User: The target is an oxidized purine nucleoside triphosphate hydrolase from the Parcubacteria group. Where does my nanobody sit on it?

Target: MRKVLTLCLAIQDGRLLLGMKKRGFGARWWNGFGGKIEEGETIEEAAKRETQEECGIVIRSMEGVGIHEFRFDSKPEEILEVHVFRVDTFEGEPIETEEMRPQWFVFAEIPYDTMWPDDRYWIPLFLAGKKFRTKFLFGAGDVILEKEILEVENLTMDG

Starting nanobody: QVQLVESGGGLVQPGGSLRLSCAASGFTLSYYGVNWYRQVPGQGLEWVTSINTKGLTSYADSVKGRFTVSRDNPKSTVSLQMNSLKPEDTGVYYCMAESGRNIFLEHWGQGTQVTVSS

Structure prediction before any mutation:
């Protein structure tokens, strides 16, 4: 079974926008903005909707820059596919919501130790303006058992 | 068999305290974040508090300063200490364990009733 998620990351003036999750498993961790695709939505529509819901900004333009494939040793038949977008232009200012508290980080201060364990392996490529495909196999406690990180020239964005 | 069981609910007067327990069996609780939710009469499910795998906690504004969540991984339990209870805290309290990156794994308890009434 394959589930598709979105993840949006905005860069402005040499800073990365992240949100601190206020609820759930990742509470008190920092992440980009995104989530599940609802019935009748495209991936792009879901990315824009989730970002507005979580931090209030309205995306005007964005580009797909990465695709993660996450697999799990406890459920090897389950695949999580995450589409990563670079937000190029947006309207509004990030605001705190019930789900997220947004904050801009200079790149040297990105808080990898309080983010998902895979983020330190691919976010540097994202910040360098690269496109990528990744595969991660996670064990219990989100330990990375295997990883593959490929820089690519382009993505197949039809799926 | 995978199971979460809540206990410690009951009837208490306003201003009183209760300690809820959530006991896990059939899986390794230390790999899961644990959430407490409550079902308030006439309302939907309300998030109360979370404790992640590293022991970091967060609380809904309505309970902050009054409730404390903690985990005891060797005993496979999570506890919710509820102090200065108010009538609006009345409800059925559920614990839910979720795995981080693996969004396909959630385990829910059956709930325990908390009633705050004079």
């Amino acid at each position: 079974m394959r589930k598709v998620l979105t993840l949006c990351l905005a860069i402005q003036d040499g800073r990365l926008l992240l949100g601190m999750k206020k609820r759930g498993f990742g509470a008190r961790w920092w992440n980009g903005f995104g989530g599940k695709i609802e019935e009748g939505e495209t991936i792009e529509e879901a990315a824009k909707r989730e970002t507005q819901e979580e931090c209030g900004i309205v995306i005007r333009s964005m580009e797909g820059v990465g695709i993660h494939e996450f697999r799990f040793d406890s459920k090897p038949e389950e695949i999580l596919e995450v589409h990563v977008f670079r937000v190029d232009t947006f309207e509004g200012e990030p605001i705190e919501t019930e789900e997220m508290r947004p904050q801009w980080f200079v790149f040297a201060e990105i808080p990898y130790d309080t983010m998902w364990p895979d983020d330190r392996y691919w976010i540097p490529l994202f910040l360098a303006g690269k496109k990528f495909r990744t595969k991660f196999l996670f064990g219990a406690g989100d330990v990375i058992l295997e990883k593959e990180i490929l820089e690519v020239e382009n993505l197949t964005m039809d799926g | 068999q995978v199971q979460l069981v809540e206990s410690g609910g009951g009837l208490v007067q306003p201003g009183g305290s209760l300690r809820l327990s959530c006991a896990a069996s059939g899986f390794t609780l230390s790999y899961y974040g644990v959430n407490w939710y409550r079902q308030v009469p006439g309302q939907g499910l309300e998030w109360v508090t979370s404790i992640n795998t590293k022991g970091l906690t967060s609380y809904a504004d309505s309970v902050k300063g009054r409730f404390t969540v903690s985990r005891d991984n060797p005993k496979s339990t999570v506890s919710l200490q509820m102090n200065s209870l108010k009538p609006e805290d009345t409800g059925v309290y559920y614990c839910m364990a979720e795995s981080g990156r693996n969004i396909f794994l959630e385990h829910w308890g059956q709930g325990t009733q908390v009633t705050v009434s004079s």

Reply: With each chain numbered sequentially, the binder's CDR2 lies along target loop K22–A27 and neighboring R28. CDR3 meets strand residues, including target F70, F72 and L80, near acidic D118. All structures and binding changes here are computed, not measured.

User: Might L56A/S58N/N102K be expected to bind more poorly?

Reply: Yes, far poorer binding is expected. In the parent, binder L56 and S58 rest against target R28, and S58 hydrogen-bonds to the target K22 backbone. Binder N102 meets target F72 and S74. The mutant cannot be placed reliably, and no single replacement can be blamed.

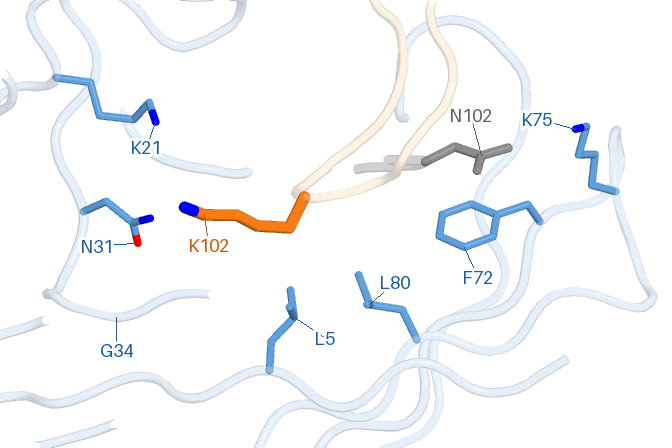
N102K overlaid on the parent's pose near target F72 and L80, with the old side chain gray, the new orange and target residues blue. The close-ups each come from a single predicted structure, whose polar contacts are dashed; some don't hold up in repeat predictions, and the text doesn't count them.

User: Would N52V/T53V/F104T likely compromise the binder's hold?

Reply: Yes, a weaker hold is predicted. Binder N52 only grazes the target, whereas T53 contacts target F25, and F104 lies against target K3, F72, E78 and I79. The new contacts are uncertain, but losing a broad aromatic surface may contribute.

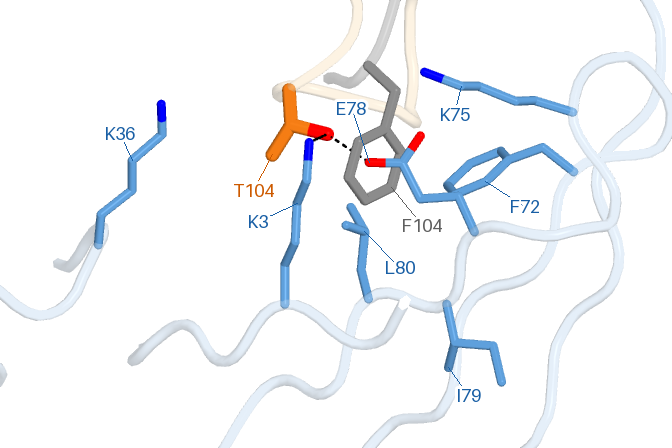
F104T beside target K3, F72, E78 and I79.

User: Say we engineer in S30K/N35S/S99A. Gain, loss, or no real change?

Reply: A predicted gain, making this the parent. Binder position 30 still lacks a steady partner, position 35 eases away from target G24, and position 99 still brushes target F25 and D142. These contacts do not explain the improvement.

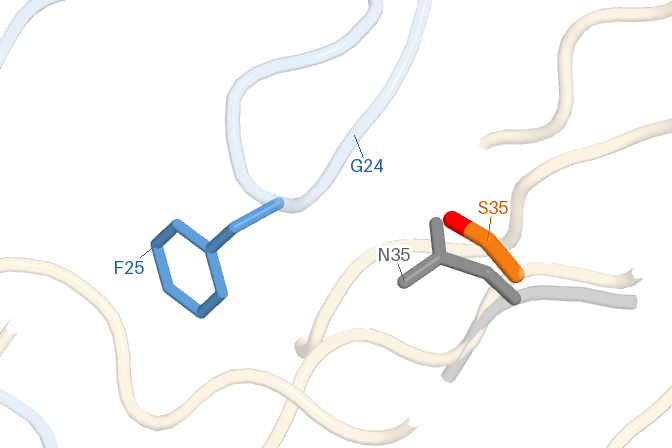
N35S beside target G24 and F25.

User: For L105K, which way does binding move?

Reply: Upward, by prediction, and the replacement is kept. Leucine leans on target K75, while lysine only skims target S74, and binder N102 loses its hydrogen bond to that serine. Lysine may suit a solvent-facing edge, though the contacts show no clear reason.

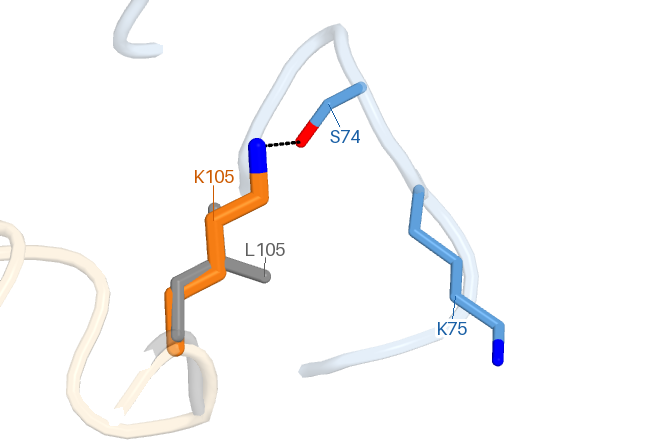
L105K beside target S74 and K75.

User: How does G100A alter the interaction?

Reply: The modelled interaction is greatly diminished. Binder G100 lightly touches target F25, W116 and D142, and the mutant has no dependable placement. Even a methyl group may crowd this spot, or the loop may need glycine's backbone freedom.

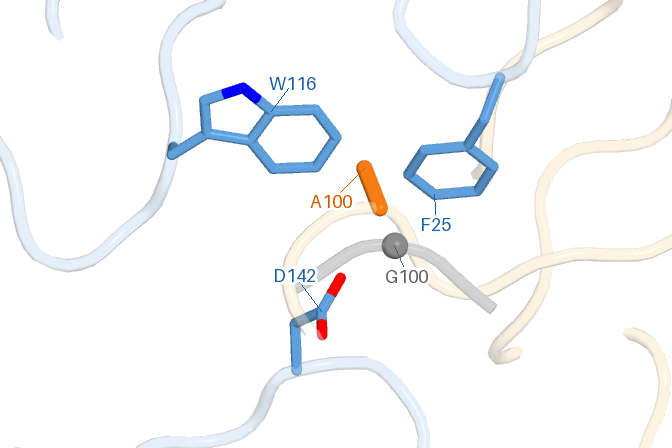
G100A near target F25, W116 and D142.

User: Briefly, what is the expected effect of K54L/E98D?

Reply: Essentially none is expected, so the parent stays. Binder position 54, previously without a steady contact, now grazes target D113 and T114. The shorter D98 remains against target F25 but loses the hydrogen bond to its backbone. That ring also exchanges binder T53 for I103, while binder F104 gains target L80. Gains and losses may cancel.

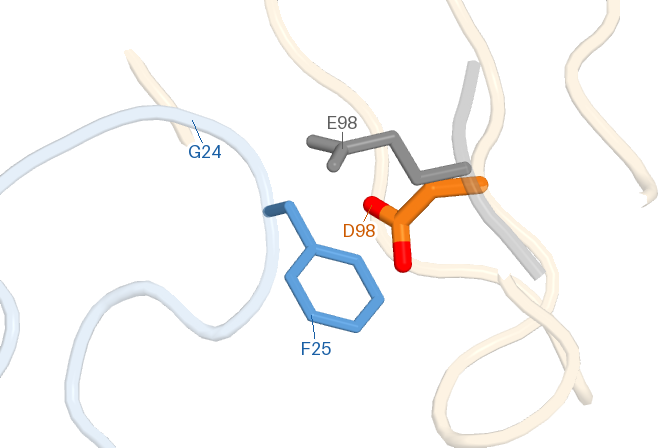
E98D beside target G24 and F25.

User: Might E98D/E106Y bind more poorly?

Reply: No, it is predicted to bind better and becomes the parent. Binder D98 again gives up the hydrogen bond, and position 106 has no steady partner before or after. Binder N52 and K54 now meet target W29, and S58 meets target R28, while T53 and R101 stop packing against target F25 and D142, respectively. CDR2 may seat better, but neither replacement is tested alone.

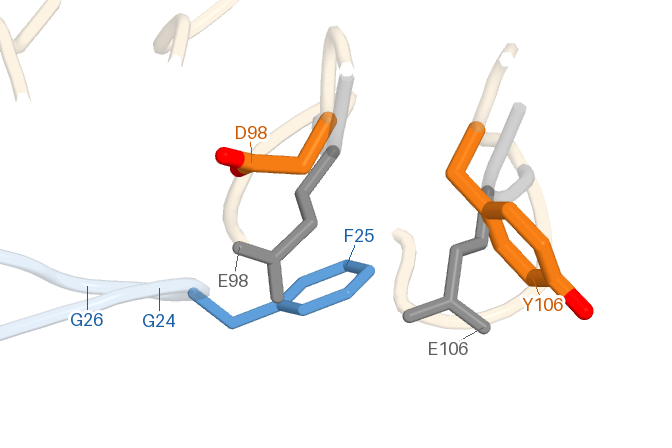
E98D/E106Y with target G24, F25 and G26.

User: Would T57G/I103L likely compromise the hold?

Reply: Yes, the computed hold weakens. Binder G57 keeps the backbone hydrogen bond to target R28, which binder N52 now also contacts. Binder L103 retains target F25 and L80 but loses K3. Altered branching or a floppier CDR2 could be responsible.

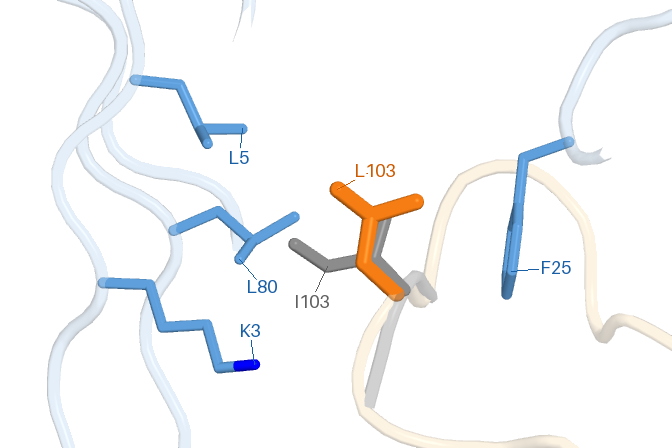
I103L among target K3, L5, F25 and L80.

User: Say we introduce G100Y. Gain, loss, or no real change?

Reply: A large predicted loss, with no trustworthy bound structure. Glycine makes only glancing contacts, yet both alanine and tyrosine fare badly, suggesting that space or loop shape is the constraint.

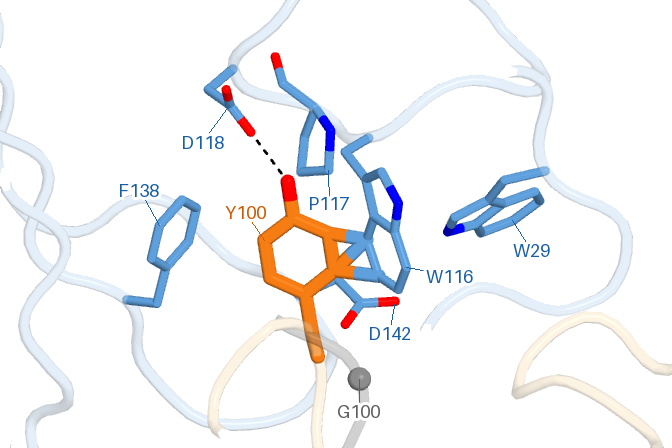
G100Y near target W29, W116 and D142.

User: For S58D/D98R, which direction does binding take?

Reply: Sharply downward in the prediction. In the parent, S58 bonds to the target K22 backbone and D98 rests on target F25. The mutant's contacts are unresolved. Aspartate lacks serine's hydroxyl donor, and arginine adds bulk and reverses a charge, so either could interfere.

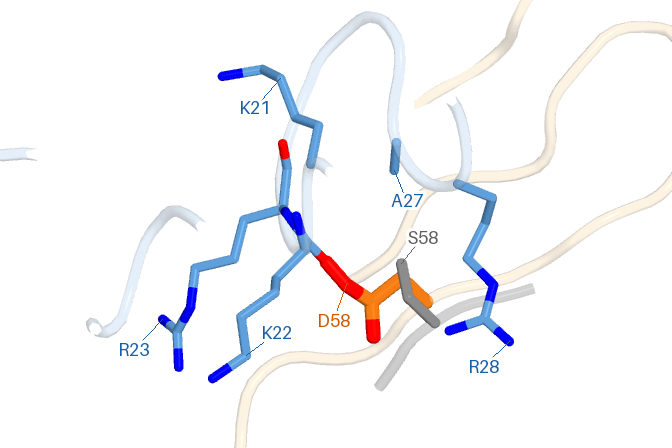
S58D beside target K22, R23 and R28.

User: State how A99L alters the interaction.

Reply: It is predicted to be much diminished. Binder A99 just brushes target D142, and leucine yields no reliable arrangement. Since serine and alanine are both accommodated, room is probably limited.

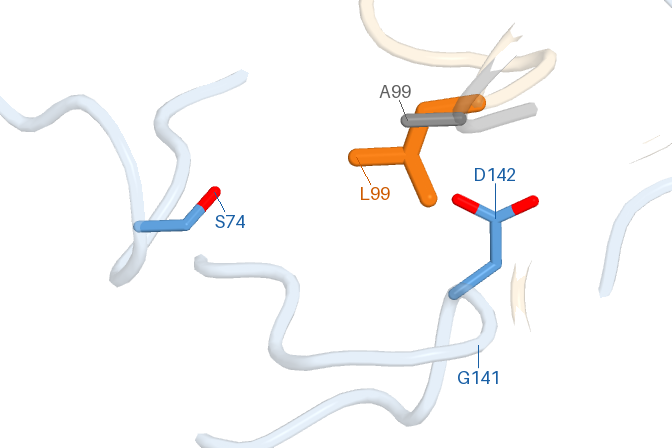
A99L near target S74, G141 and D142.

User: In short, what should T57E/N102M do?

Reply: It is expected to diminish binding greatly. The parent's T57 backbone bonds to target R28, and its N102 sits against target F72. Where the mutant sits is unclear, but either longer side chain might disturb the fit.

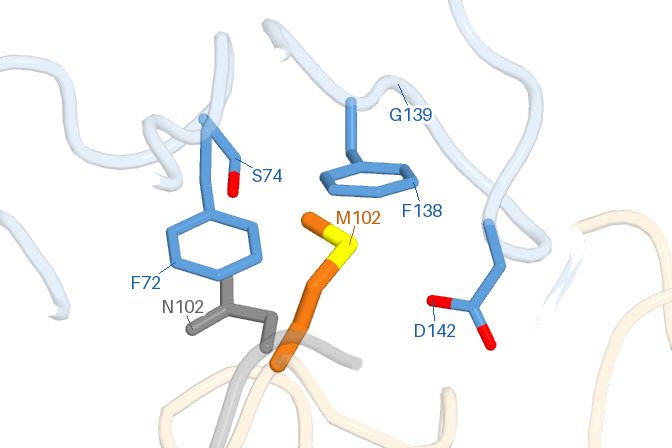
N102M near target F72, S74 and F138.

User: Might R101N bind more poorly?

Reply: Yes, much poorer binding is expected. Binder R101 lies against target F70, W116 and F138, forms a salt bridge with D118, and bonds through its backbone to D142. The mutant has no credible placement. Short, neutral asparagine presumably cannot span those rings or pair with the acid.

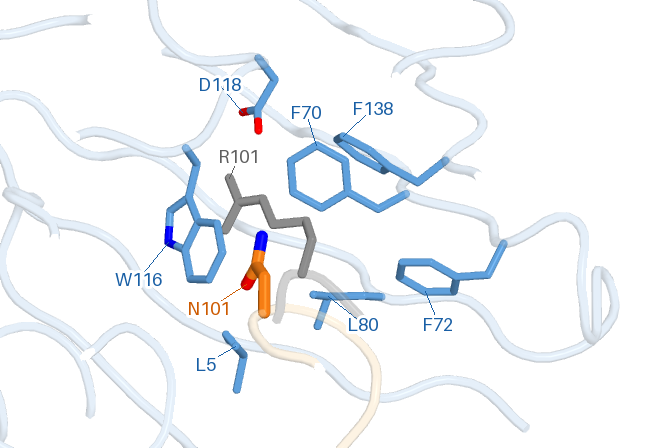
R101N overlaid on the parent's pose among target F70, W116, D118 and F138.

User: Would N102E/F104L/Y106R likely compromise the hold?

Reply: Yes, severely, by prediction. Binder N102 and F104 share target F72, and F104 also covers target M1, K3 and E78–L80. Binder Y106 has no lasting contact. The mutant's geometry is uncertain, so the lost rings and the new charges all remain suspects.

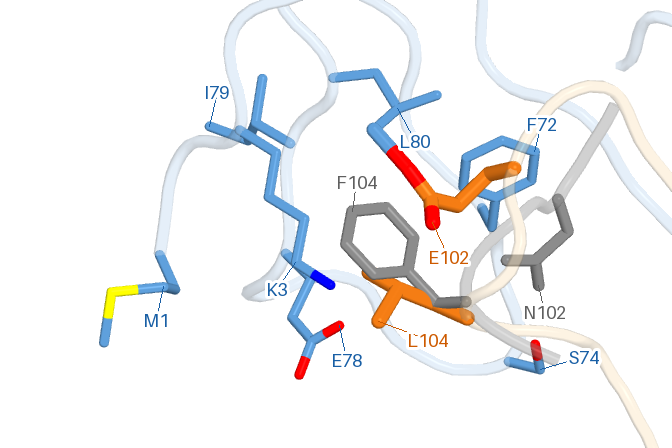
N102E/F104L near target K3, F72, S74 and L80.

User: For S58L/D98Q/N102S, is it gain, loss, or no real change?

Reply: A large computed loss. The parent's residues engage target K22 and R28, F25, and F72, respectively, and no new contacts can be assigned. Removing the S58 hydroxyl may matter, but its effect is not separated from the others.

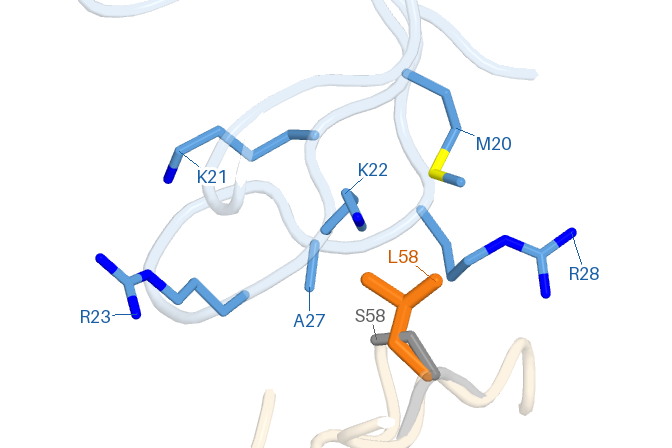
S58L overlaid on the parent's pose near target K22 and R28.

User: Which design is best overall?

Reply: The one carrying S30K/N35S/E98D/S99A/L105K/E106Y, predicted to bind far better than the start, with a confidently modelled interface.

Its sequence: QVQLVESGGGLVQPGGSLRLSCAASGFTLKYYGVSWYRQVPGQGLEWVTSINTKGLTSYADSVKGRFTVSRDNPKSTVSLQMNSLKPEDTGVYYCMADAGRNIFKYHWGQGTQVTVSS

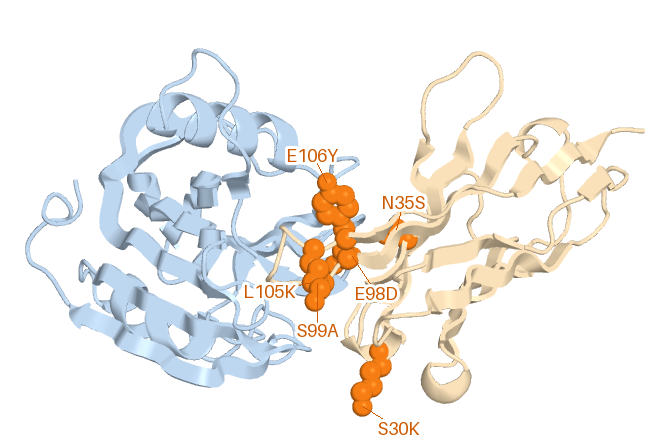
The whole final complex, target pale blue and binder pale orange, with side chains that differ from the start as orange spheres.

User: What does this target want from a binder?

Reply: The predictions favor a long, positive side chain at binder 101, reaching across aromatic rings to target D118, preceded by a small residue at 99 and glycine at 100. Single replacements support those three choices.

Combined replacements suggest, less firmly, keeping compact N102 and hydrophobic I103 and F104 against the target's F72 and L80 patch. They also suggest keeping an acidic residue at binder 98 beside target F25, and a small hydrogen-bond donor at binder 58 for the target K22 backbone.

Predicted gains come from changes around these anchors, mostly at positions with little direct contact. The predictions disfavor adding bulk at binder 99 or 100, or trading R101 for a short, neutral residue.